The target is the DNA processing protein DprA from Brachybacterium, or possibly one domain of it. In bacteria that take up DNA, DprA helps to protect the incoming single strand and load the recombinase RecA onto it. Every structure and outcome below comes from computation, not from an experiment, and real binding may differ.

Target sequence: MTDQTLTIHGRQVTARGNLDLLVAPGRVLITGSRASTPYGEAVTTSTTEMLTQRGAILIASTAYGIDGTAVRAARPDRTVLVQAAGLNRPYPRGNAHLAHHVQDQGGLLLTVATDPDAGPTRWDLLDAAALRGAIAHHALFVEGAHRSTAYGASLTCPSVWAVPGPLTSAASAFPLRLLREGAQLWTEDPADADLIATANNTTHPYRGEHSDLLNHRRHAA

The starting design is a 93-residue minibinder.

Starting binder sequence: MSEKTKEIAKEIKETISKILKEFLKENGLEKVKFDIIIEPNIGDRYEADIMLYMSEKENNKMLLLQDELYDKFEEALKDYVDVFLINQKSYPD

It meets the target through three strands and its second helix. On strand 1, binder E39 forms salt bridges with target R89 and R93, while the N41 side chain hydrogen-bonds to the backbone of target G119 and P120. On strand 2, binder E47 pairs with target R89 and rests on target Y91, which D49 also contacts. Along helix 2, the side chains of binder N59 and N60 hydrogen-bond to the target backbone, at A35 and at T168 and A170 respectively. Binder L63 and L64 sit against target A170, and D67 and E74 form salt bridges with target R147 and R122. On strand 3, binder F84, I86 and N87 lie against a mixed surface that includes target Y91, Y64 and A35. The site is therefore part arginine-rich, part small and nonpolar, with exposed backbone in between.

This design is the first running best. Each candidate is compared with the running best of its moment and replaces it only if it is predicted to do better.

### Candidate 1: D71V

Following D71V, the target is predicted to be bound about as well as by the running best, which stays in place. Binder residue 71 is on helix 2 and has no steady target contact either as aspartate or as valine. That probably explains why swapping a charged side chain for a nonpolar one matters so little here. The few contacts that change are elsewhere, on strands 1 to 3.

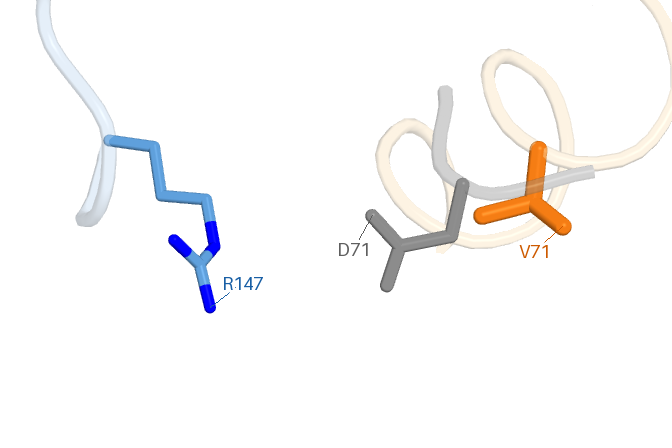
Close-up of D71V, with the old side chain in gray, the new one in orange and target residue R147 in blue. The close-ups each come from a single predicted structure, whose polar contacts are dashed; the text follows the consensus of the predictions, so the two can differ.

### Candidate 2: E39Q + N87L

Once E39Q and N87L are introduced, the modelled interaction between this binder and the target weakens, and the running best is kept. On strand 1, E39 holds salt bridges with target R89 and R93; Q39 only rests against R93. Glutamine is uncharged and cannot form a salt bridge, which may be part of the cost. On strand 3, residue 87 moves from target A35 to target Y64 as leucine. The whole binder also shifts, and the N59 hydrogen bond to the backbone of target A35 disappears, so the two substitutions cannot be judged separately.

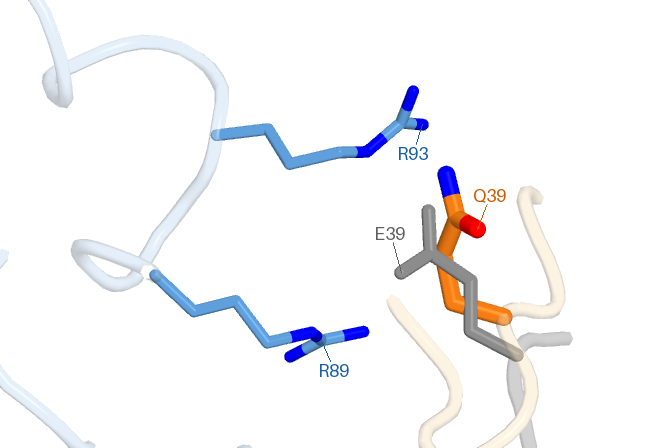
Close-up of E39Q, with target residues R89 and R93.

### Candidate 3: I37E + P40S

For the binder carrying I37E and P40S, the association with the target is predicted to be favored over the running best, and both substitutions are carried forward. Both are on strand 1. I37 has no steady target contact, whereas E37 lies against target R93 and forms a salt bridge with it. P40 scarcely meets target R89; S40 makes a hydrogen bond to it through the binder's backbone. A negative charge facing an arginine is a plausible source of the gain, but the pair was tried together and the credit cannot be divided.

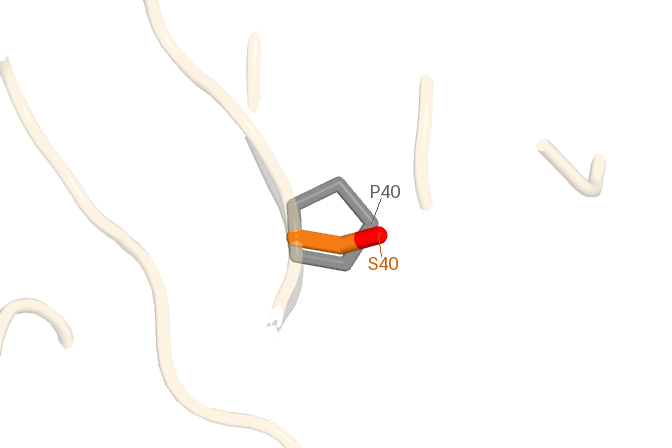
Close-up of P40S; no target residue is close enough to be drawn.

### Candidate 4: N59V + S90L + P92D

Following N59V, S90L and P92D, the target is predicted to be bound far worse than by the running best, which remains unchanged. Before the change, the side chains of N59 on helix 2 and S90 on strand 3 hydrogen-bond to the backbone of target A35 and S36, and binder P92 rests on target P38. Afterwards the model does not settle on a reliable placement, so there are no new contacts to read. Valine's side chain cannot replace the hydrogen bond of N59, which may contribute, though three changes at once leave the cause open.

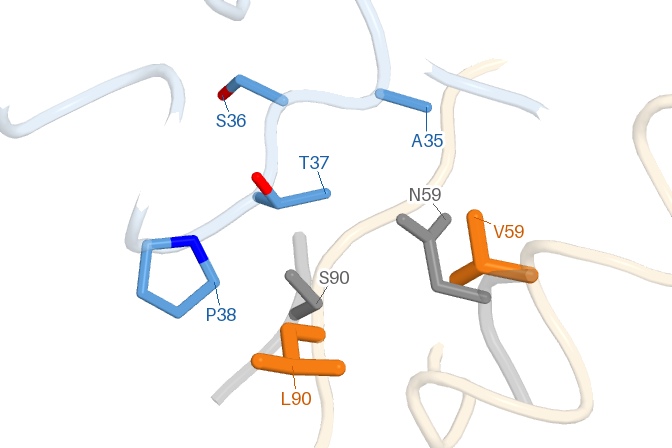
Close-up of S90L and N59V, with target residues A35, S36, T37 and P38.

### Candidate 5: S40Q + N59F + N87Q

Once S40Q, N59F and N87Q are introduced, the predicted interaction between this binder and the target weakens greatly, and none of them is kept. Q40 retains the backbone hydrogen bond to target R89. F59 lies against target A35 and T37 but gives up the side-chain hydrogen bond to the backbone of A35. Q87 still touches target Y64 but loses both its hydrogen bond to target R34 and its packing there. Phenylalanine, like valine, has no side-chain group to hydrogen-bond in asparagine's place, so the loss at 59 may again matter, without being isolated.

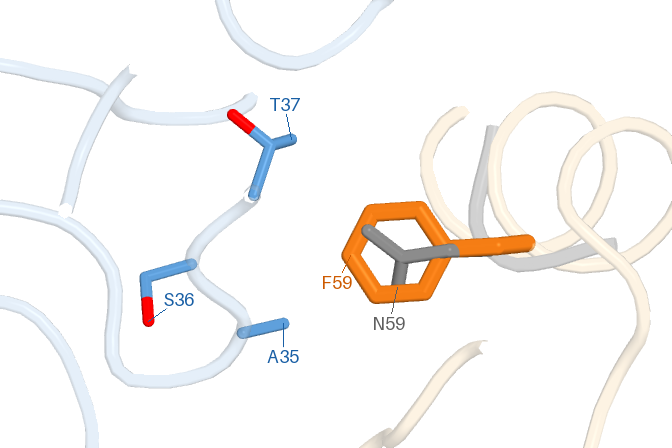
Close-up of N59F, with target residues A35, S36 and T37.

### Candidate 6: E47R + L64V + E74V

For the binder carrying E47R, L64V and E74V, the association with the target is predicted to be strongly disfavored relative to the running best, which stands. In that running best, E47 on strand 2 pairs with target R89 and rests on target Y91 and P120. On helix 2, L64 covers target A170 and E74 forms a salt bridge with target R122. The new model gives no dependable placement, so the later contacts are unknown. An arginine at 47 would bring a positive charge toward the positive R89, a likely but unproven part of the problem.

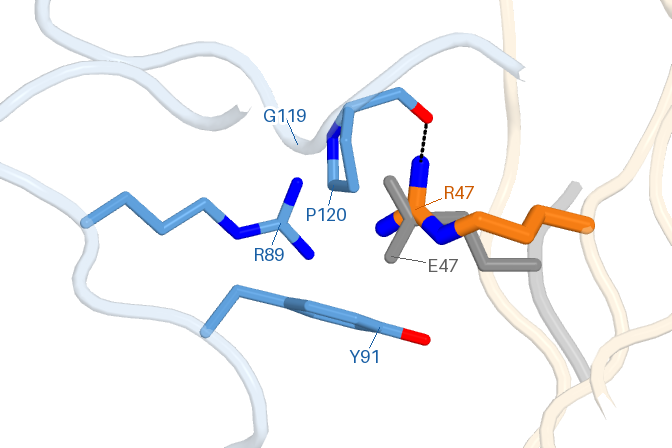
Close-up of E47R, with target residues R89, Y91, G119 and P120.

### Candidate 7: E47P + L63M + Y70L

Following E47P, L63M and Y70L, the target is predicted to be bound about as well as by the running best, which is retained. P47 keeps the contact with target P120 but loses target Y91 and the salt bridge with R89. On helix 2, M63 still covers target A35, A170 and A171 and also reaches A145. L70 loses the hydrogen bond that Y70 makes to target R34. Methionine is nonpolar and similar in size to leucine, which may be why position 63 holds its contacts; how the other changes balance out is unclear.

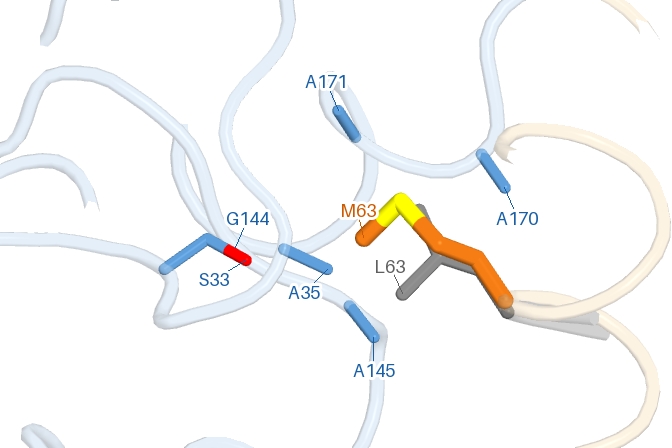
Close-up of L63M, with target residues S33, A35, G144, A145, A170 and A171.

### Candidate 8: N60I

Once N60I is introduced, the interaction between this binder and the target is predicted to persist nearly unaltered, and the running best does not change. N60, on helix 2, uses its side chain to hydrogen-bond to the backbone of target T168 and A170. I60 cannot do that, but it lies against target S169 instead. The new nonpolar contact may roughly offset the lost hydrogen bonds.

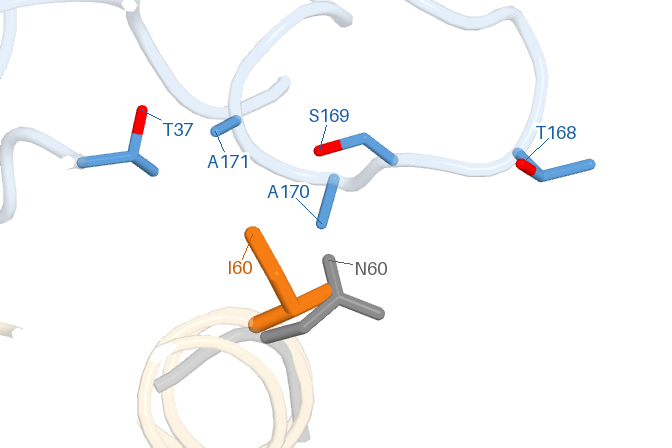
Close-up of N60I, with target residues T37, T168, S169, A170 and A171.

### Candidate 9: E47L

For the binder carrying E47L, the association with the target is predicted to be favored over the running best, and L47 is carried forward. This is a single substitution, so the result belongs to it alone. E47 forms a salt bridge with target R89 and rests on target Y91 and P120. L47 drops the salt bridge but keeps both neighbors. The model also loses the E39 salt bridge with target R93 and the S40 backbone hydrogen bond to R89, yet the prediction still improves. An uncharged side chain may simply suit the tyrosine and proline better.

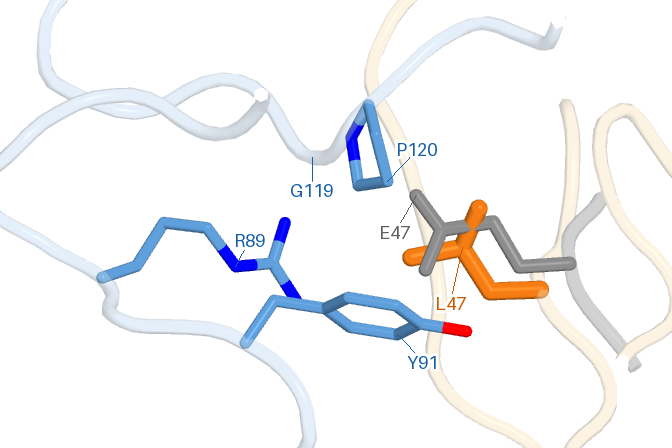
Close-up of E47L, with target residues R89, Y91, G119 and P120.

### Candidate 10: E37Y + L85W

Following E37Y and L85W, the target is predicted to be bound worse than by the running best, which is kept. Y37, on strand 1, hardly meets target R93, where E37 both packs and forms a salt bridge. On strand 3, W85 spreads over target R34, A63, Y91 and P92, while L85 touches only R34 and Y91. The wider contact does not rescue the design. Tyrosine has no negative charge to offer R93, which may account for some of the loss.

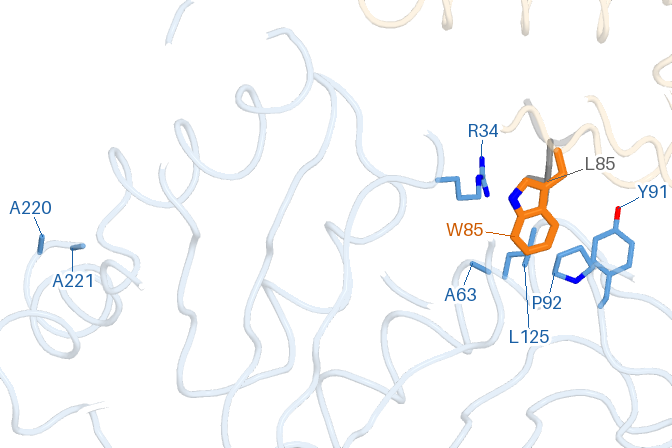
Close-up of L85W, with target residues R34, A63, Y91, P92, L125, A220 and A221.

### Candidate 11: E39Y + L63A + Y70I

Once E39Y, L63A and Y70I are introduced, the modelled interaction between this binder and the target weakens sharply, and the running best stays. Y39 lies against target R93 but gives up the salt bridge with target R89. A63 only grazes target A145 and A170, where L63 covers A35, A170 and A171. I70 loses the hydrogen bond to target R34. Alanine is probably too small to fill leucine's place at 63, though the three effects cannot be separated.

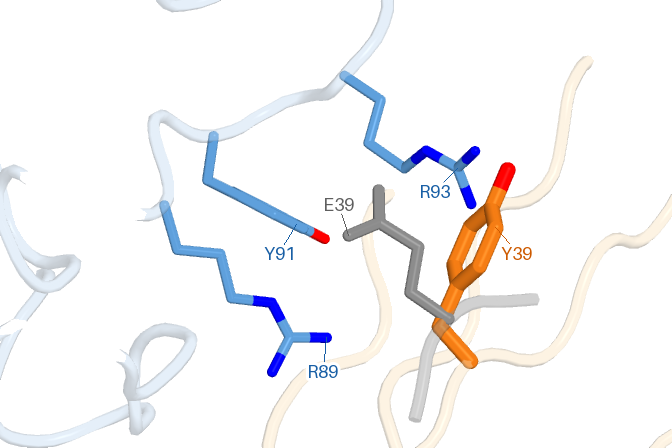
Close-up of E39Y, with target residues R89, Y91 and R93.

### Candidate 12: Q88S + S90V + P92A

For the binder carrying Q88S, S90V and P92A, the association with the target is predicted to be favored over the running best, and all three are carried forward. S88, on strand 3, keeps what Q88 had: a backbone-to-backbone hydrogen bond with target R34 and contact with target A35. V90 exchanges the side-chain hydrogen bond to the backbone of target S36 for packing against S36 and T37. A92 nearly loses touch with target P38. The nonpolar contact of V90 may outweigh its lost hydrogen bond, but no single substitution can claim the gain.

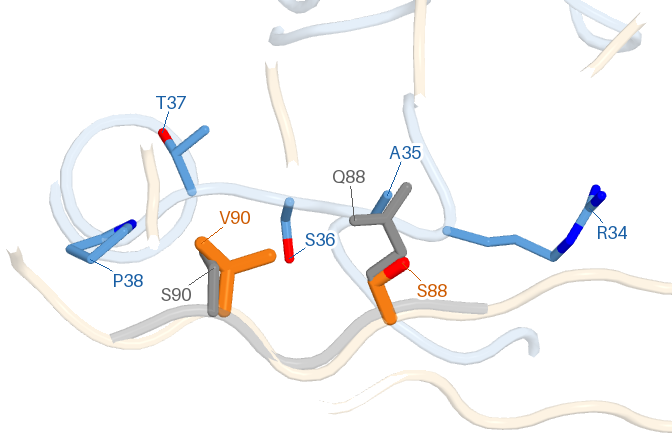
Close-up of S90V and Q88S, with target residues R34, A35, S36, T37 and P38.

### Candidate 13: L47Q

Following L47Q, the target is predicted to be bound about as well as by the running best, which keeps L47. Q47 still rests on target P120 but no longer on target Y91. Nearby, the salt bridge to target R93 passes from E37 to E39. Leucine and glutamine are both uncharged, which may be what this spot chiefly asks for.

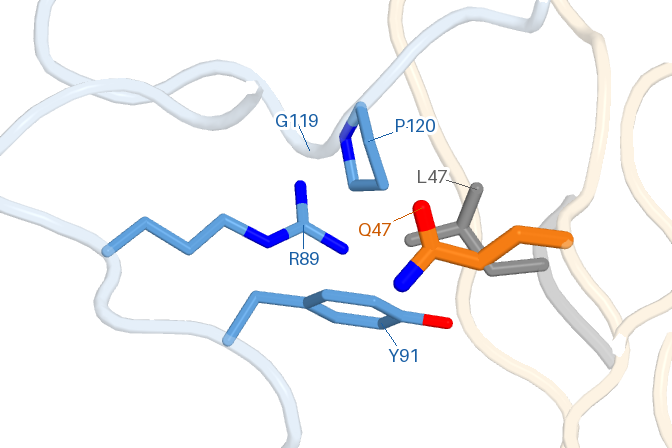
Close-up of L47Q, with target residues R89, Y91, G119 and P120.

### Candidate 14: E37D + L64F + S88E

Once E37D, L64F and S88E are introduced, the predicted interaction between this binder and the target weakens greatly, and the running best is unchanged. D37 keeps the salt bridge with target R93 but not the packing, and F64 still covers target A170. E88 stays against target A35 but loses the backbone pairing with target R34. The N59 and N87 hydrogen bonds, to the backbone of target A35 and to R34, also vanish. Glutamate is close in size to the glutamine once tolerated at 88, so its charge may be part of the trouble.

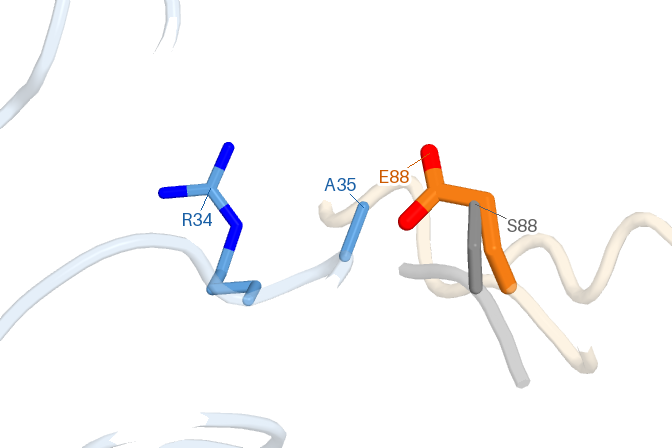
Close-up of S88E, with target residues R34 and A35.

### Candidate 15: D82S + V83E + S88D

For the binder carrying D82S, V83E and S88D, the association with the target is predicted to be strongly disfavored relative to the running best, which is retained. S82 loses only a faint contact with target P120 and R122. E83 leaves target T121, stays on L125 and adds R122. D88 keeps both the backbone pairing with target R34 and the contact with A35. The contacts alone do not explain so large a drop; a charged E83 against the nonpolar L125 may be one factor.

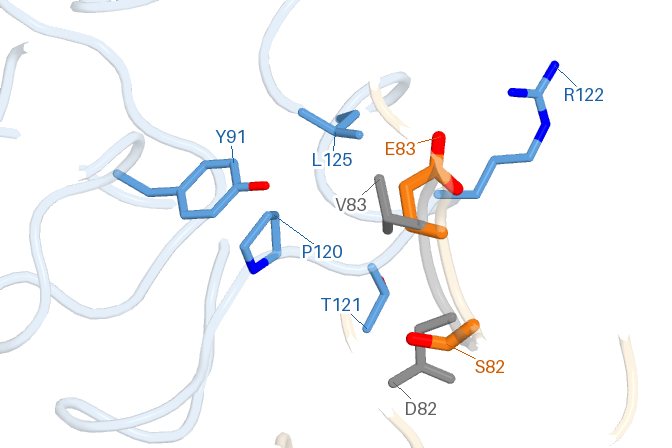
Close-up of V83E and D82S, with target residues Y91, P120, T121, R122 and L125.

### Candidate 16: S40Q + N60H + Y91W

Following S40Q, N60H and Y91W, the target is predicted to be bound about as well as by the running best, so no substitution is adopted. Q40 keeps the backbone hydrogen bond to target R89. H60 keeps the side-chain hydrogen bonds to the backbone of target T168 and A170 and adds contact with S169 and A170. Binder W91, like Y91 before it, hardly meets target P38. Histidine can hydrogen-bond as asparagine does, which may explain why position 60 accepts it.

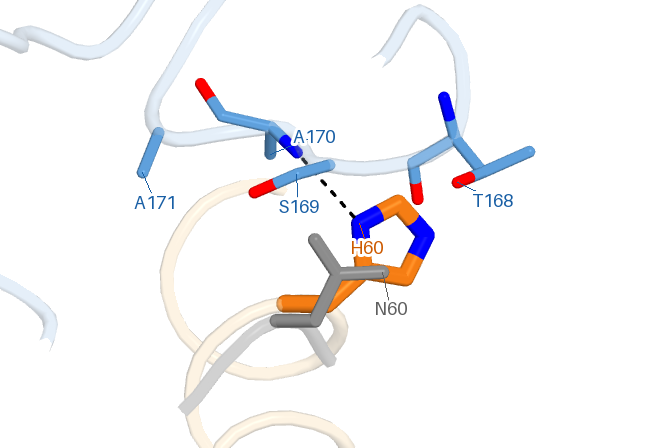
Close-up of N60H, with target residues T168, S169, A170 and A171.

### The best design

The overall best is the binder from candidate 12, which carries I37E, P40S, E47L, Q88S, S90V and P92A. It is predicted to bind far better than the starting design, with a confidently modelled interface.

Final binder sequence: MSEKTKEIAKEIKETISKILKEFLKENGLEKVKFDIEIESNIGDRYLADIMLYMSEKENNKMLLLQDELYDKFEEALKDYVDVFLINSKVYAD

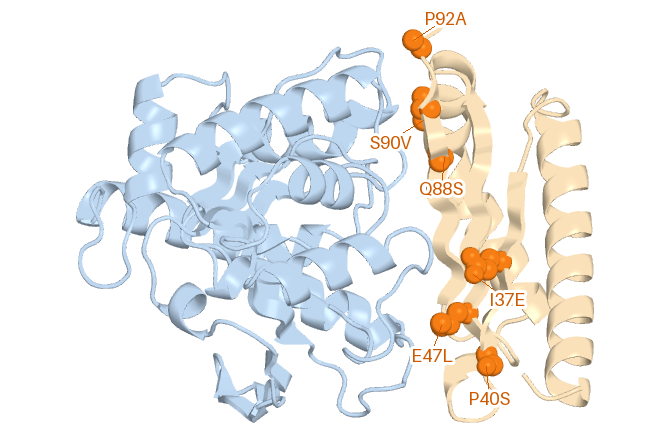
The whole final complex, with the target in pale blue, the binder in pale orange and the side chains that differ from the start as orange spheres.

### What this target wants from a binder

The predictions favor acidic side chains on strand 1, facing target R89 and R93. Glutamate at 37 arrives with a gain, and designs that replace E37 or E39 all fare worse, though always alongside other changes. Aspartate at 37 keeps the salt bridge, yet its design still falls far behind, so charge alone may not be enough.

Position 47, beside target Y91 and P120, favors an uncharged side chain. Leucine improves on glutamate by itself, and glutamine matches leucine. Arginine is best avoided, though it was tried only in company.

On helix 2, asparagine at 59 looks valuable for its hydrogen bond to the backbone of target A35; valine and phenylalanine both appear in much weaker designs. Position 60 is more forgiving and accepts isoleucine or histidine. Position 63 wants a sizeable nonpolar side chain over the target's alanines: leucine or methionine, probably not alanine. Leucine at 64 is the safe choice, since valine and phenylalanine occur only in failing combinations.

On strand 3, the predictions favor asparagine at 87, a small neutral residue at 88 and valine at 83 and 90. Acidic residues at 83 and 88, and leucine at 90, appear only in designs that do far worse, so they are risks, not proven faults. Position 71, away from steady contact, can vary freely between aspartate and valine.

The broad lesson is to match each patch: negative charge for the arginines, nonpolar side chains for the alanines and the tyrosine-proline surface, and hydrogen-bonding side chains where the target's backbone is open. Adding bulk or contact area does not reliably help, as tryptophan at 85 suggests.